# Fitting an antibody to a putative regulator protein

A lysine projects from a helix of the target, a putative regulator protein, and meets loops from both chains of the starting antibody Fv. Every structure and outcome here is a computed prediction, untested by experiment.

Target: MYQSELLDAYKKAKNYVQDKQIAHDLNVNASRISEMRKGRRYISDSEAVFLAENSGIDPEIALLGCHADRNENPHIKGMWENIAKKV

Starting antibody: VH: QVQLLESGGGLVQPGRSLRLSCAASGFPLGKFIMHWVRQPPGKGLEWVSGSSSLGGKTVYADSVKGRFTISRDSAKNSLHLQMNSLRVEDTALYYCAKFVFYLVFSGRLTWHSYIWGQGTMVTVSS VL: AIRMTQSPSSLSASVGDRVTITCRASQSVNKYLNWYQQKPGKAPNLLIYAASNLASGVPSRFSGSGSGTDFTLTISSLQPEDFATYYCQQTISNPDTFGGGTKVEIK

Predicted complex (target, then binder):
Amino acid sequence: MYQSELLDAYKKAKNYVQDKQIAHDLNVNASRISEMRKGRRYISDSEAVFLAENSGIDPEIALLGCHADRNENPHIKGMWENIAKKV
Amino acid sequence: QVQLLESGGGLVQPGRSLRLSCAASGFPLGKFIMHWVRQPPGKGLEWVSGSSSLGGKTVYADSVKGRFTISRDSAKNSLHLQMNSLRVEDTALYYCAKFVFYLVFSGRLTWHSYIWGQGTMVTVSS
Amino acid sequence: AIRMTQSPSSLSASVGDRVTITCRASQSVNKYLNWYQQKPGKAPNLLIYAASNLASGVPSRFSGSGSGTDFTLTISSLQPEDFATYYCQQTISNPDTFGGGTKVEIK
């Protein structure tokens, strides 16, 4: 999932070793980060922007990627992915 | 266009100090992971130090801990390496490097790479 | 830190030769493995990212393969401009680490 890669990017940008450090910065429980990685919970738009801005990633691309994660229809998911390529 | 320009190298005696600078253009340096990497003449690349993005930690290779300090100057958009207690084995070409995340949405491919400066030569000898 | 073992350390080859360089990581780096080309007096240039993807402007005679711990860079038909030193680099965990380099020389 795009959101799991975004969490990895933030972790590397902050030089963190544990996901609980991400949880602290987002003011959430560590279990919420684990659920996000498993795709059982979606990263919010505000969380996606925060993670991207602190990782040197374009927050608009992050929003598109995380939005595509929320879509289970492969055709619609592909449309969001194509939009991200255009920007 | 992203560019990195290192300066401050030179010939110094062992035990002395030198301060390297890396001027960044085309991007706000504070938002990115930045590294110093060195290459002794005729030898391979050795990572020296890294500074994570805003508010993040600094890390050092064991060979330079306690002697070298990495820092940023947001006003000048520059990265610095303060090198104290220099040794002959610190002789190297010192590169500034920008770490770049490429979260390619299509195909869910991610990659990481460095964008390198030209390097500045530090020679430590009697 | 993840150790990167690169082989051979040097090789001699002729224009037109097929050249293969290997890189082994001390633990899995997934596909977060770059290959750089460095010519004397120049900074490294990215050739391959994510183990197998050509960087922009890189000729198709270069290819990369592998995942996990074992990686290969191949030059299918060596050209005069390919005589350089090649480095692998992992970026999965800090500190980023490099292989020892492979110097490709004219025979």

Numbering runs sequentially along each chain, without an antibody numbering scheme. The lysine is target Lys12. Each step modifies the best design so far, called the template.

## Step 1

Q: Is predicted binding stronger or weaker with heavy-chain Lys57Pro/Phe101Leu/Phe105Leu and light-chain Pro95Leu?

A: Neither; it is about equal, and the template stays. Heavy-chain Leu101 keeps target Ala9 but loses Lys12 and Ile57. Heavy-chain Pro57 gains a backbone hydrogen bond to target Asn15, while Leu105 trades target Glu81 for Tyr2 and Leu64. Gains and losses may cancel.

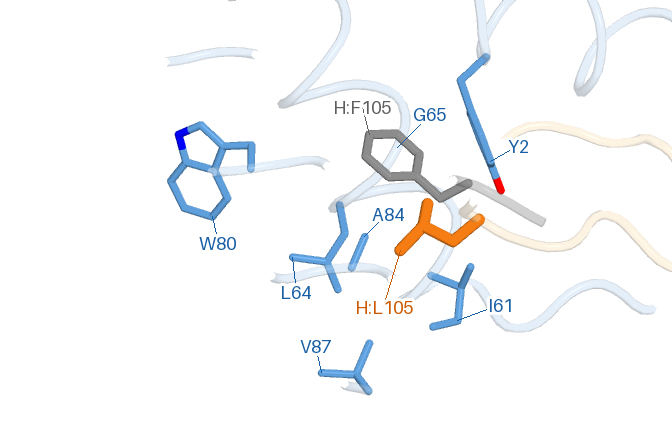
Heavy-chain Phe105Leu near target Tyr2, Leu64 and Ala84, with the old side chain gray, the new orange and target residues blue. Each close-up shows one of several predicted models, with close polar atoms joined by dashes; the description keeps to bonds found in a majority of the models.

## Step 2

Q: Is heavy-chain Phe32Glu with light-chain Asp96Tyr a predicted downgrade?

A: Yes, a downgrade, and the modelled pose is too uncertain to interpret. In the template, heavy-chain Phe32 rests on target Gly56 and light-chain Asp96 forms a salt bridge with target Lys12. Tyrosine cannot supply that negative charge, though either substitution could be responsible.

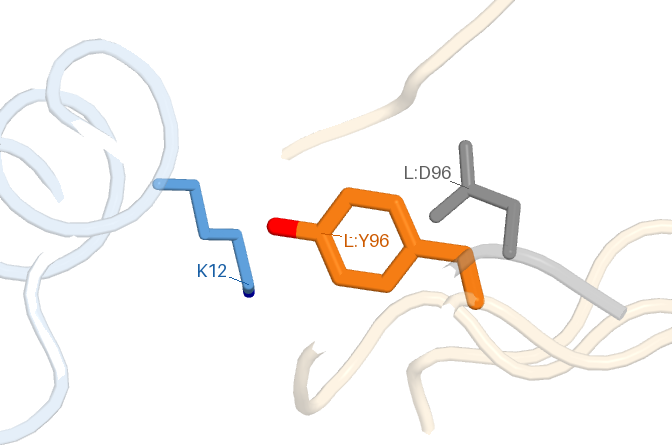
Light-chain Asp96Tyr with target Lys12.

## Step 3

Q: Does heavy-chain Ser53Ala/Phe99Tyr/Thr110Ser leave predicted binding unchanged?

A: Yes, essentially, so the template stays. Heavy-chain Ala53 loses serine's hydrogen bond to the backbone of target Asn54. Heavy-chain Tyr99 still lies against target Lys12, and Ser110 settles against target Glu5. That hydrogen bond seems dispensable in this combination.

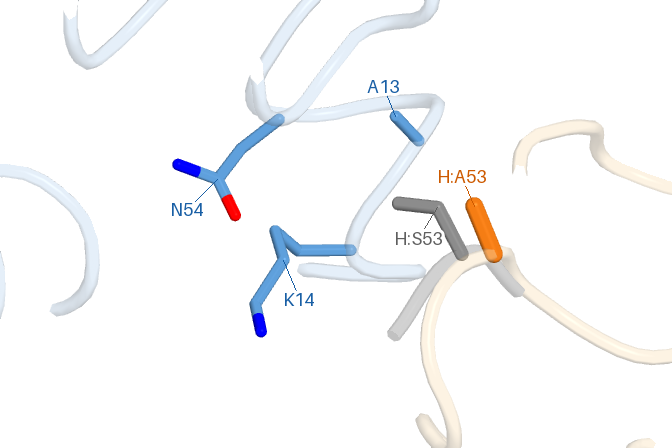
Heavy-chain Ser53Ala with target Ala13, Lys14 and Asn54.

## Step 4

Q: How does predicted affinity change with heavy-chain Ile33Leu/Phe101Ile?

A: It rises sharply, making this the template. Heavy-chain Ile101 retains the ring's contacts with target Ala9, Lys12 and Ile57, while Leu33 keeps target Ala13 but leaves Lys12. Heavy-chain Lys57 now engages target Asn15 and Tyr16, and Leu103 reaches target Glu5. The reshaped hydrophobic pair may let the loops seat better, but their individual shares are unknown.

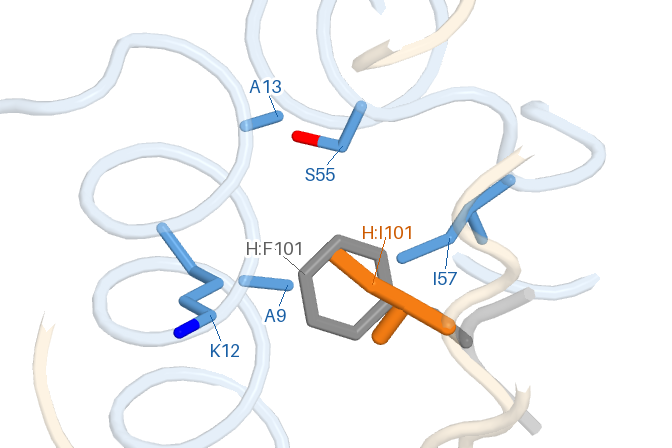
Heavy-chain Phe101Ile with target Ala9, Lys12, Ala13 and Ile57.

## Step 5

Q: Before I order heavy-chain Ser52Gly/Lys57Arg with light-chain Asn30Ser, is it expected to bind better or worse?

A: Better, and it becomes the template. Heavy-chain Arg57 keeps lysine's contacts and adds packing and a backbone-directed hydrogen bond at target Asn15. Arginine's several hydrogen-bond donors plausibly suit this loop. Heavy-chain Gly52 gives up packing on target Lys14, perhaps making room; light-chain position 30 has no lasting contact either way.

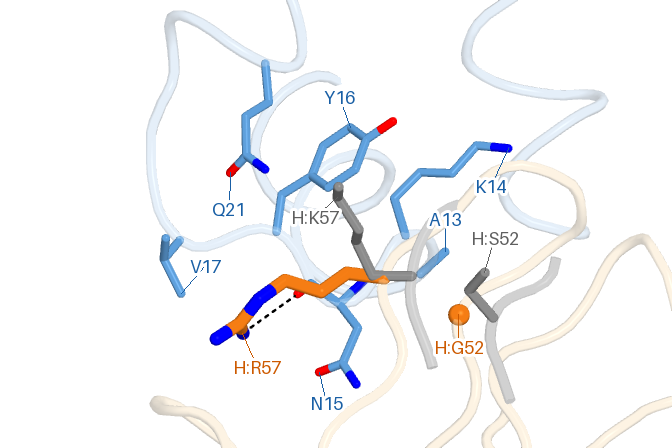
Heavy-chain Ser52Gly/Lys57Arg beside target Lys14, Asn15 and Tyr16.

## Step 6

Q: Which word fits predicted binding with heavy-chain Leu54His and light-chain Thr91Ile: stronger or weaker?

A: Weaker. Both positions keep their backbone hydrogen bonds, to target Lys14 and Lys12 respectively, and the histidine adds contact with target Asn54. However, heavy-chain Arg57 leaves target Tyr16, Ile101 leaves target Lys12, and Thr110 loses a hydrogen bond to target Glu5. These indirect losses may explain the decline.

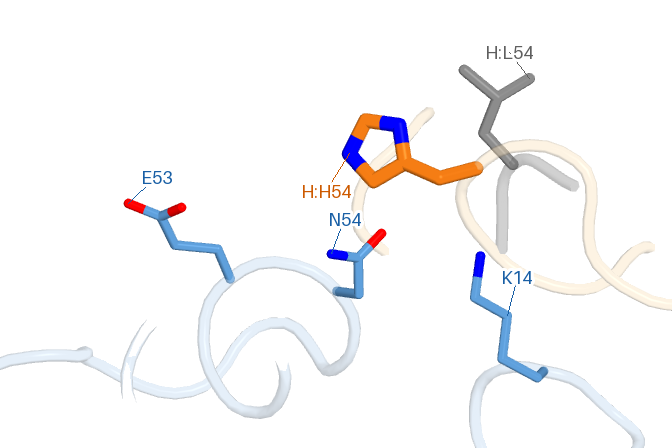
Heavy-chain Leu54His with target Lys14, Glu53 and Asn54.

## Step 7

Q: Should heavy-chain Thr58Ser/Tyr102Lys/Arg108Lys/Tyr114Asp count as a predicted downgrade?

A: No, an upgrade, and it is carried forward. None of the new residues holds a lasting target contact, and the salt bridge from heavy-chain Arg108 to target Glu5 disappears. Heavy-chain Leu33 shifts from target Ala13 to Lys12, and Leu54 and Ile101 gain target Asn54 and Ile57 respectively. The contacts do not clearly explain the improvement.

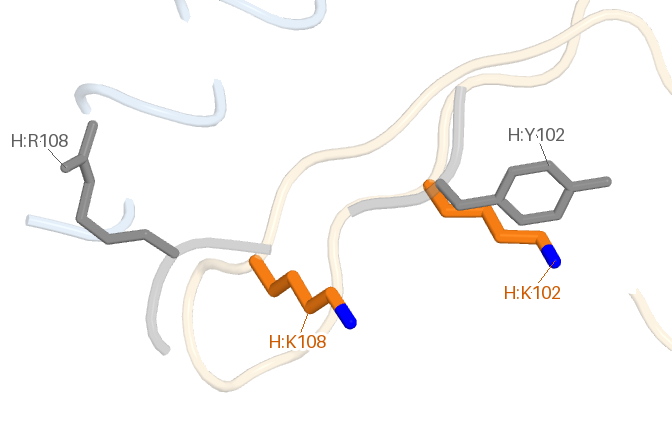
Heavy-chain Tyr102Lys/Arg108Lys, with the old binder laid onto the new pose and no target residue close enough to draw.

## Step 8

Q: Does predicted binding hold with heavy-chain Phe32Val/Phe105Ala and light-chain Thr91Ile/Asp96Ser?

A: No, it goes down. Heavy-chain Phe105 covers target Leu64, Gly65, Ala68, Glu81 and Ala84, a largely nonpolar surface that alanine only grazes. Light-chain Ser96 also forfeits the salt bridge to target Lys12. Either loss could matter.

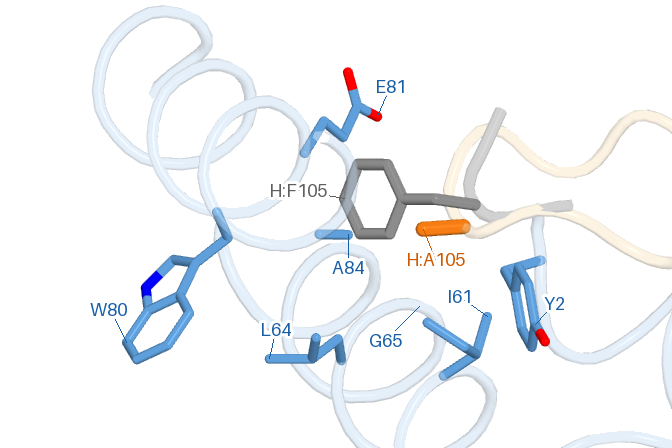
Heavy-chain Phe105Ala near target Leu64, Gly65, Glu81 and Ala84.

## Step 9

Q: What happens to predicted affinity with heavy-chain Ser53Asn/Leu54Tyr/Gly55Leu/Gly107Pro?

A: It falls. Heavy-chain Asn53 packs against target Ala13 but loses serine's side-chain hydrogen bond to that residue's backbone. Heavy-chain Pro107 gains target Tyr2, while Ile101 and Phe105 lose target Ile57 and Ala68 respectively. Replacing two flexible glycines may also strain the loops.

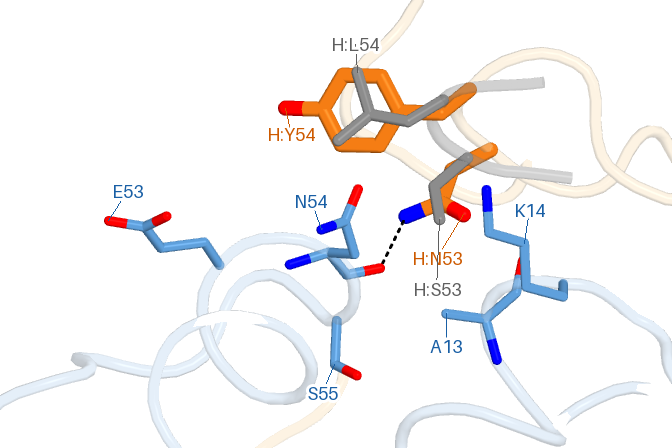
Heavy-chain Ser53Asn/Leu54Tyr with target Ala13, Lys14 and Asn54.

## Step 10

Q: If I order heavy-chain Ser53Leu/Leu109Lys with light-chain Asn94Trp, should I expect better or worse binding?

A: Much worse. Heavy-chain Leu53 lacks the hydroxyl that bonds to the backbone of target Ala13 and Asn54. Alanine lacks it too and is tolerated in step 3, so bulk may be the issue. Heavy-chain Lys109 gains a salt bridge to target Glu5 but abandons Asp8 and Ala9. Light-chain Trp94 adds packing on target Asn15 and Val17, without rescuing the combination.

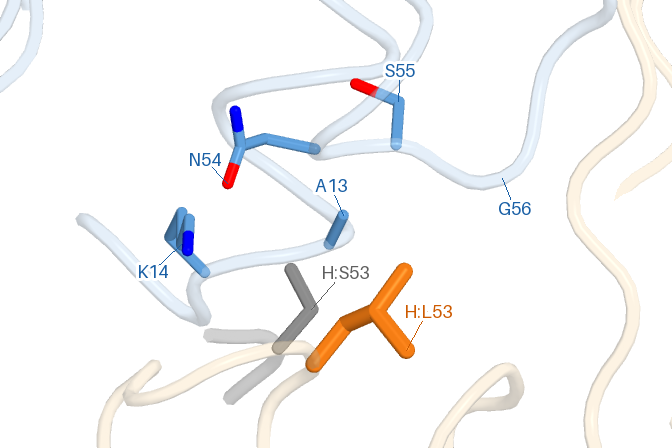
Heavy-chain Ser53Leu with target Ala13, Asn54 and Ser55.

## Step 11

Q: Stronger or weaker: how is heavy-chain Ser53Asn/Gly56Leu/Gly107Pro predicted to bind?

A: Far weaker. The backbones of heavy-chain positions 53 and 54 both lose their hydrogen bonds to target Lys14, and neither Leu56 nor Pro107 adds a firm contact. Larger side chains may distort this CDR-H2 turn.

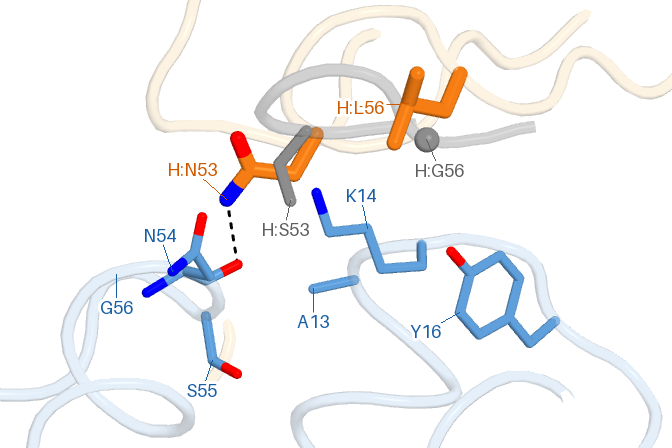
Heavy-chain Ser53Asn/Gly56Leu with target Ala13, Lys14 and Asn54.

## Step 12

Q: Would heavy-chain Leu54Phe/Gly56Ala be a predicted downgrade?

A: No, essentially a lateral move, and the template stays. Heavy-chain Phe54 keeps target Asn54 but drops its backbone hydrogen bond to target Lys14. Heavy-chain Ala56 now packs on that lysine and Ser53 gains a hydrogen bond to it, possibly compensating.

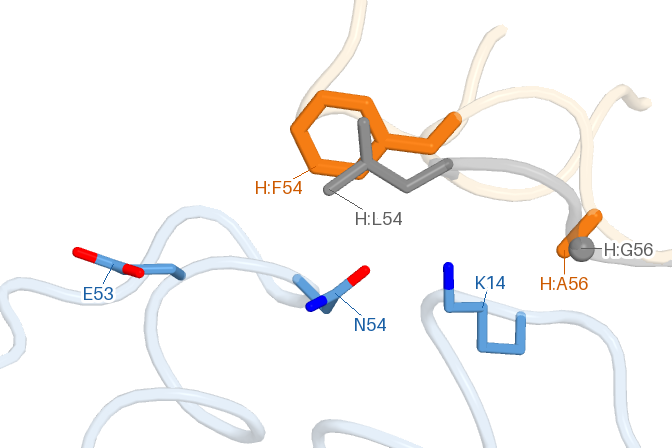
Heavy-chain Leu54Phe/Gly56Ala with target Lys14, Glu53 and Asn54.

## Step 13

Q: Is predicted binding unchanged by heavy-chain Lys31His/Gly107Arg and light-chain Asn94Asp?

A: No, it goes down. Heavy-chain His31 gains a backbone hydrogen bond with target Gly56, but neither new charged residue finds a lasting partner. Heavy-chain Arg57 also loses target Tyr16. With contacts gained as well as lost, the cause is unclear.

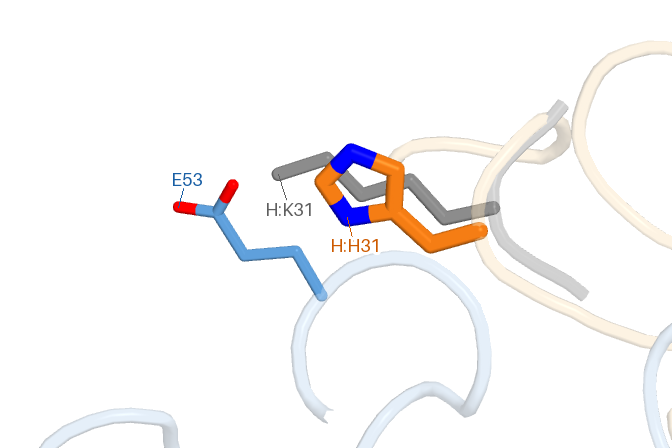
Heavy-chain Lys31His with target Glu53.

## Step 14

Q: How does predicted affinity respond to heavy-chain Phe99Glu/Val104Leu/Trp111Tyr?

A: It falls. Heavy-chain Glu99 replaces aromatic packing on target Lys12 with a salt bridge, while Tyr111 keeps contact using a smaller ring. Already paired with light-chain Asp96, the lysine may benefit more from nonpolar cover than from another charge. Heavy-chain Leu54 and Arg57 also lose packing.

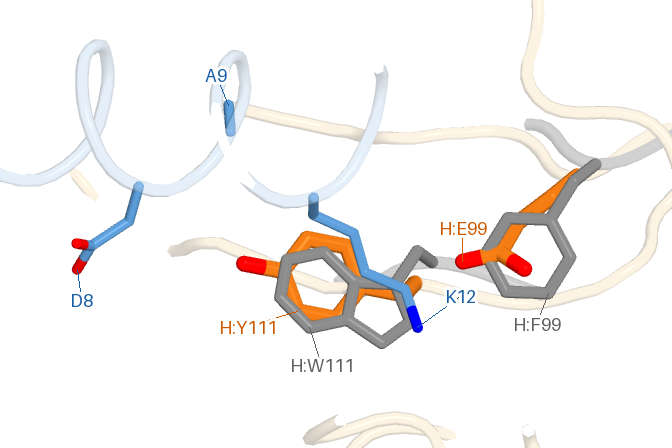
Heavy-chain Phe99Glu/Trp111Tyr with target Asp8, Ala9 and Lys12.

## Step 15

Q: I'm considering heavy-chain Phe32His/Leu54Ser/Ile101Met/Val104Asp. Is it expected to bind better or worse?

A: Worse. Heavy-chain Ser54 loses leucine's packing on target Asn54, and Met101 trades target Ala13 for Ser55. Heavy-chain Asp104 brings a charge near target Tyr2 and Ile61, which cannot neutralize it. Any of these might contribute.

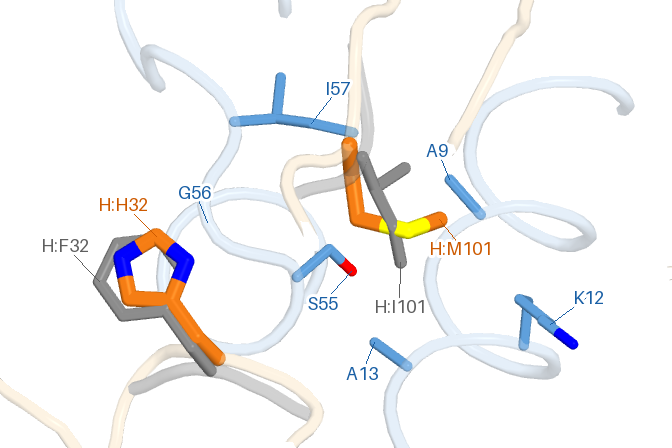
Heavy-chain Phe32His/Ile101Met with target Ala9, Ala13, Ser55 and Gly56.

## Step 16

Q: Does heavy-chain Ser53Asn/Gly107Trp/Trp111Phe make predicted binding stronger or weaker?

A: Much weaker. Heavy-chain Trp107 reaches target Tyr2, Gly65, Glu81 and Ala84, but Phe105 loses target Leu64, Gly65 and Ala68, suggesting the rings compete. Heavy-chain Asn53 again lacks serine's side-chain bond to target Ala13, while Phe111 stays on target Lys12.

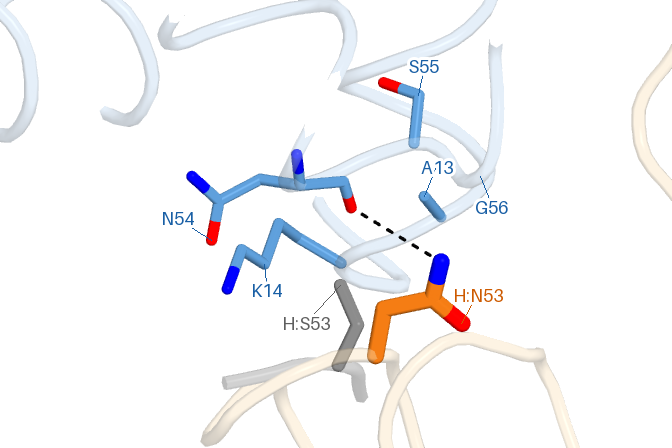
Heavy-chain Ser53Asn with target Ala13, Lys14 and Asn54.

## What the target wants

The best design comes from step 7 and is predicted to bind far better than the start, with a confidently modelled interface. It carries heavy-chain Ile33Leu/Ser52Gly/Lys57Arg/Thr58Ser/Phe101Ile/Tyr102Lys/Arg108Lys/Tyr114Asp and light-chain Asn30Ser.

Final antibody: VH: QVQLLESGGGLVQPGRSLRLSCAASGFPLGKFLMHWVRQPPGKGLEWVSGSGSLGGRSVYADSVKGRFTISRDSAKNSLHLQMNSLRVEDTALYYCAKFVIKLVFSGKLTWHSDIWGQGTMVTVSS VL: AIRMTQSPSSLSASVGDRVTITCRASQSVSKYLNWYQQKPGKAPNLLIYAASNLASGVPSRFSGSGSGTDFTLTISSLQPEDFATYYCQQTISNPDTFGGGTKVEIK

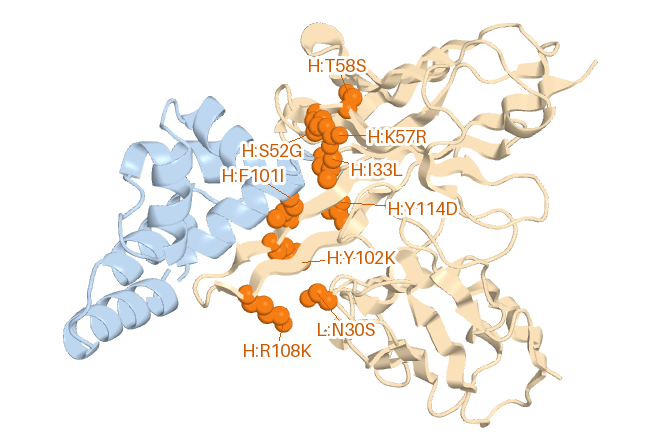
The final complex, with the target pale blue, the binder pale orange and side chains that differ from the start as orange spheres.

The predictions favor surrounding target Lys12 with nonpolar heavy-chain Leu33, Phe99, Ile101 and Trp111, while light-chain Asp96 pairs with its charge and the Thr91 backbone bonds to it. Along the target's helices, they favor hydrophobic heavy-chain Leu103 and Leu109, with a sizeable hydrophobic residue such as Phe105 over target Leu64 and Ala84. Against target Ala13 through Tyr16, they favor a small residue at heavy-chain 53, leucine or phenylalanine at 54, and arginine at 57.

Because substitutions always come in groups, the cautions are inferences: avoid enlarging heavy-chain Ser53 or Gly107, removing light-chain Asp96, or trading hydrophobic packing for an extra salt bridge.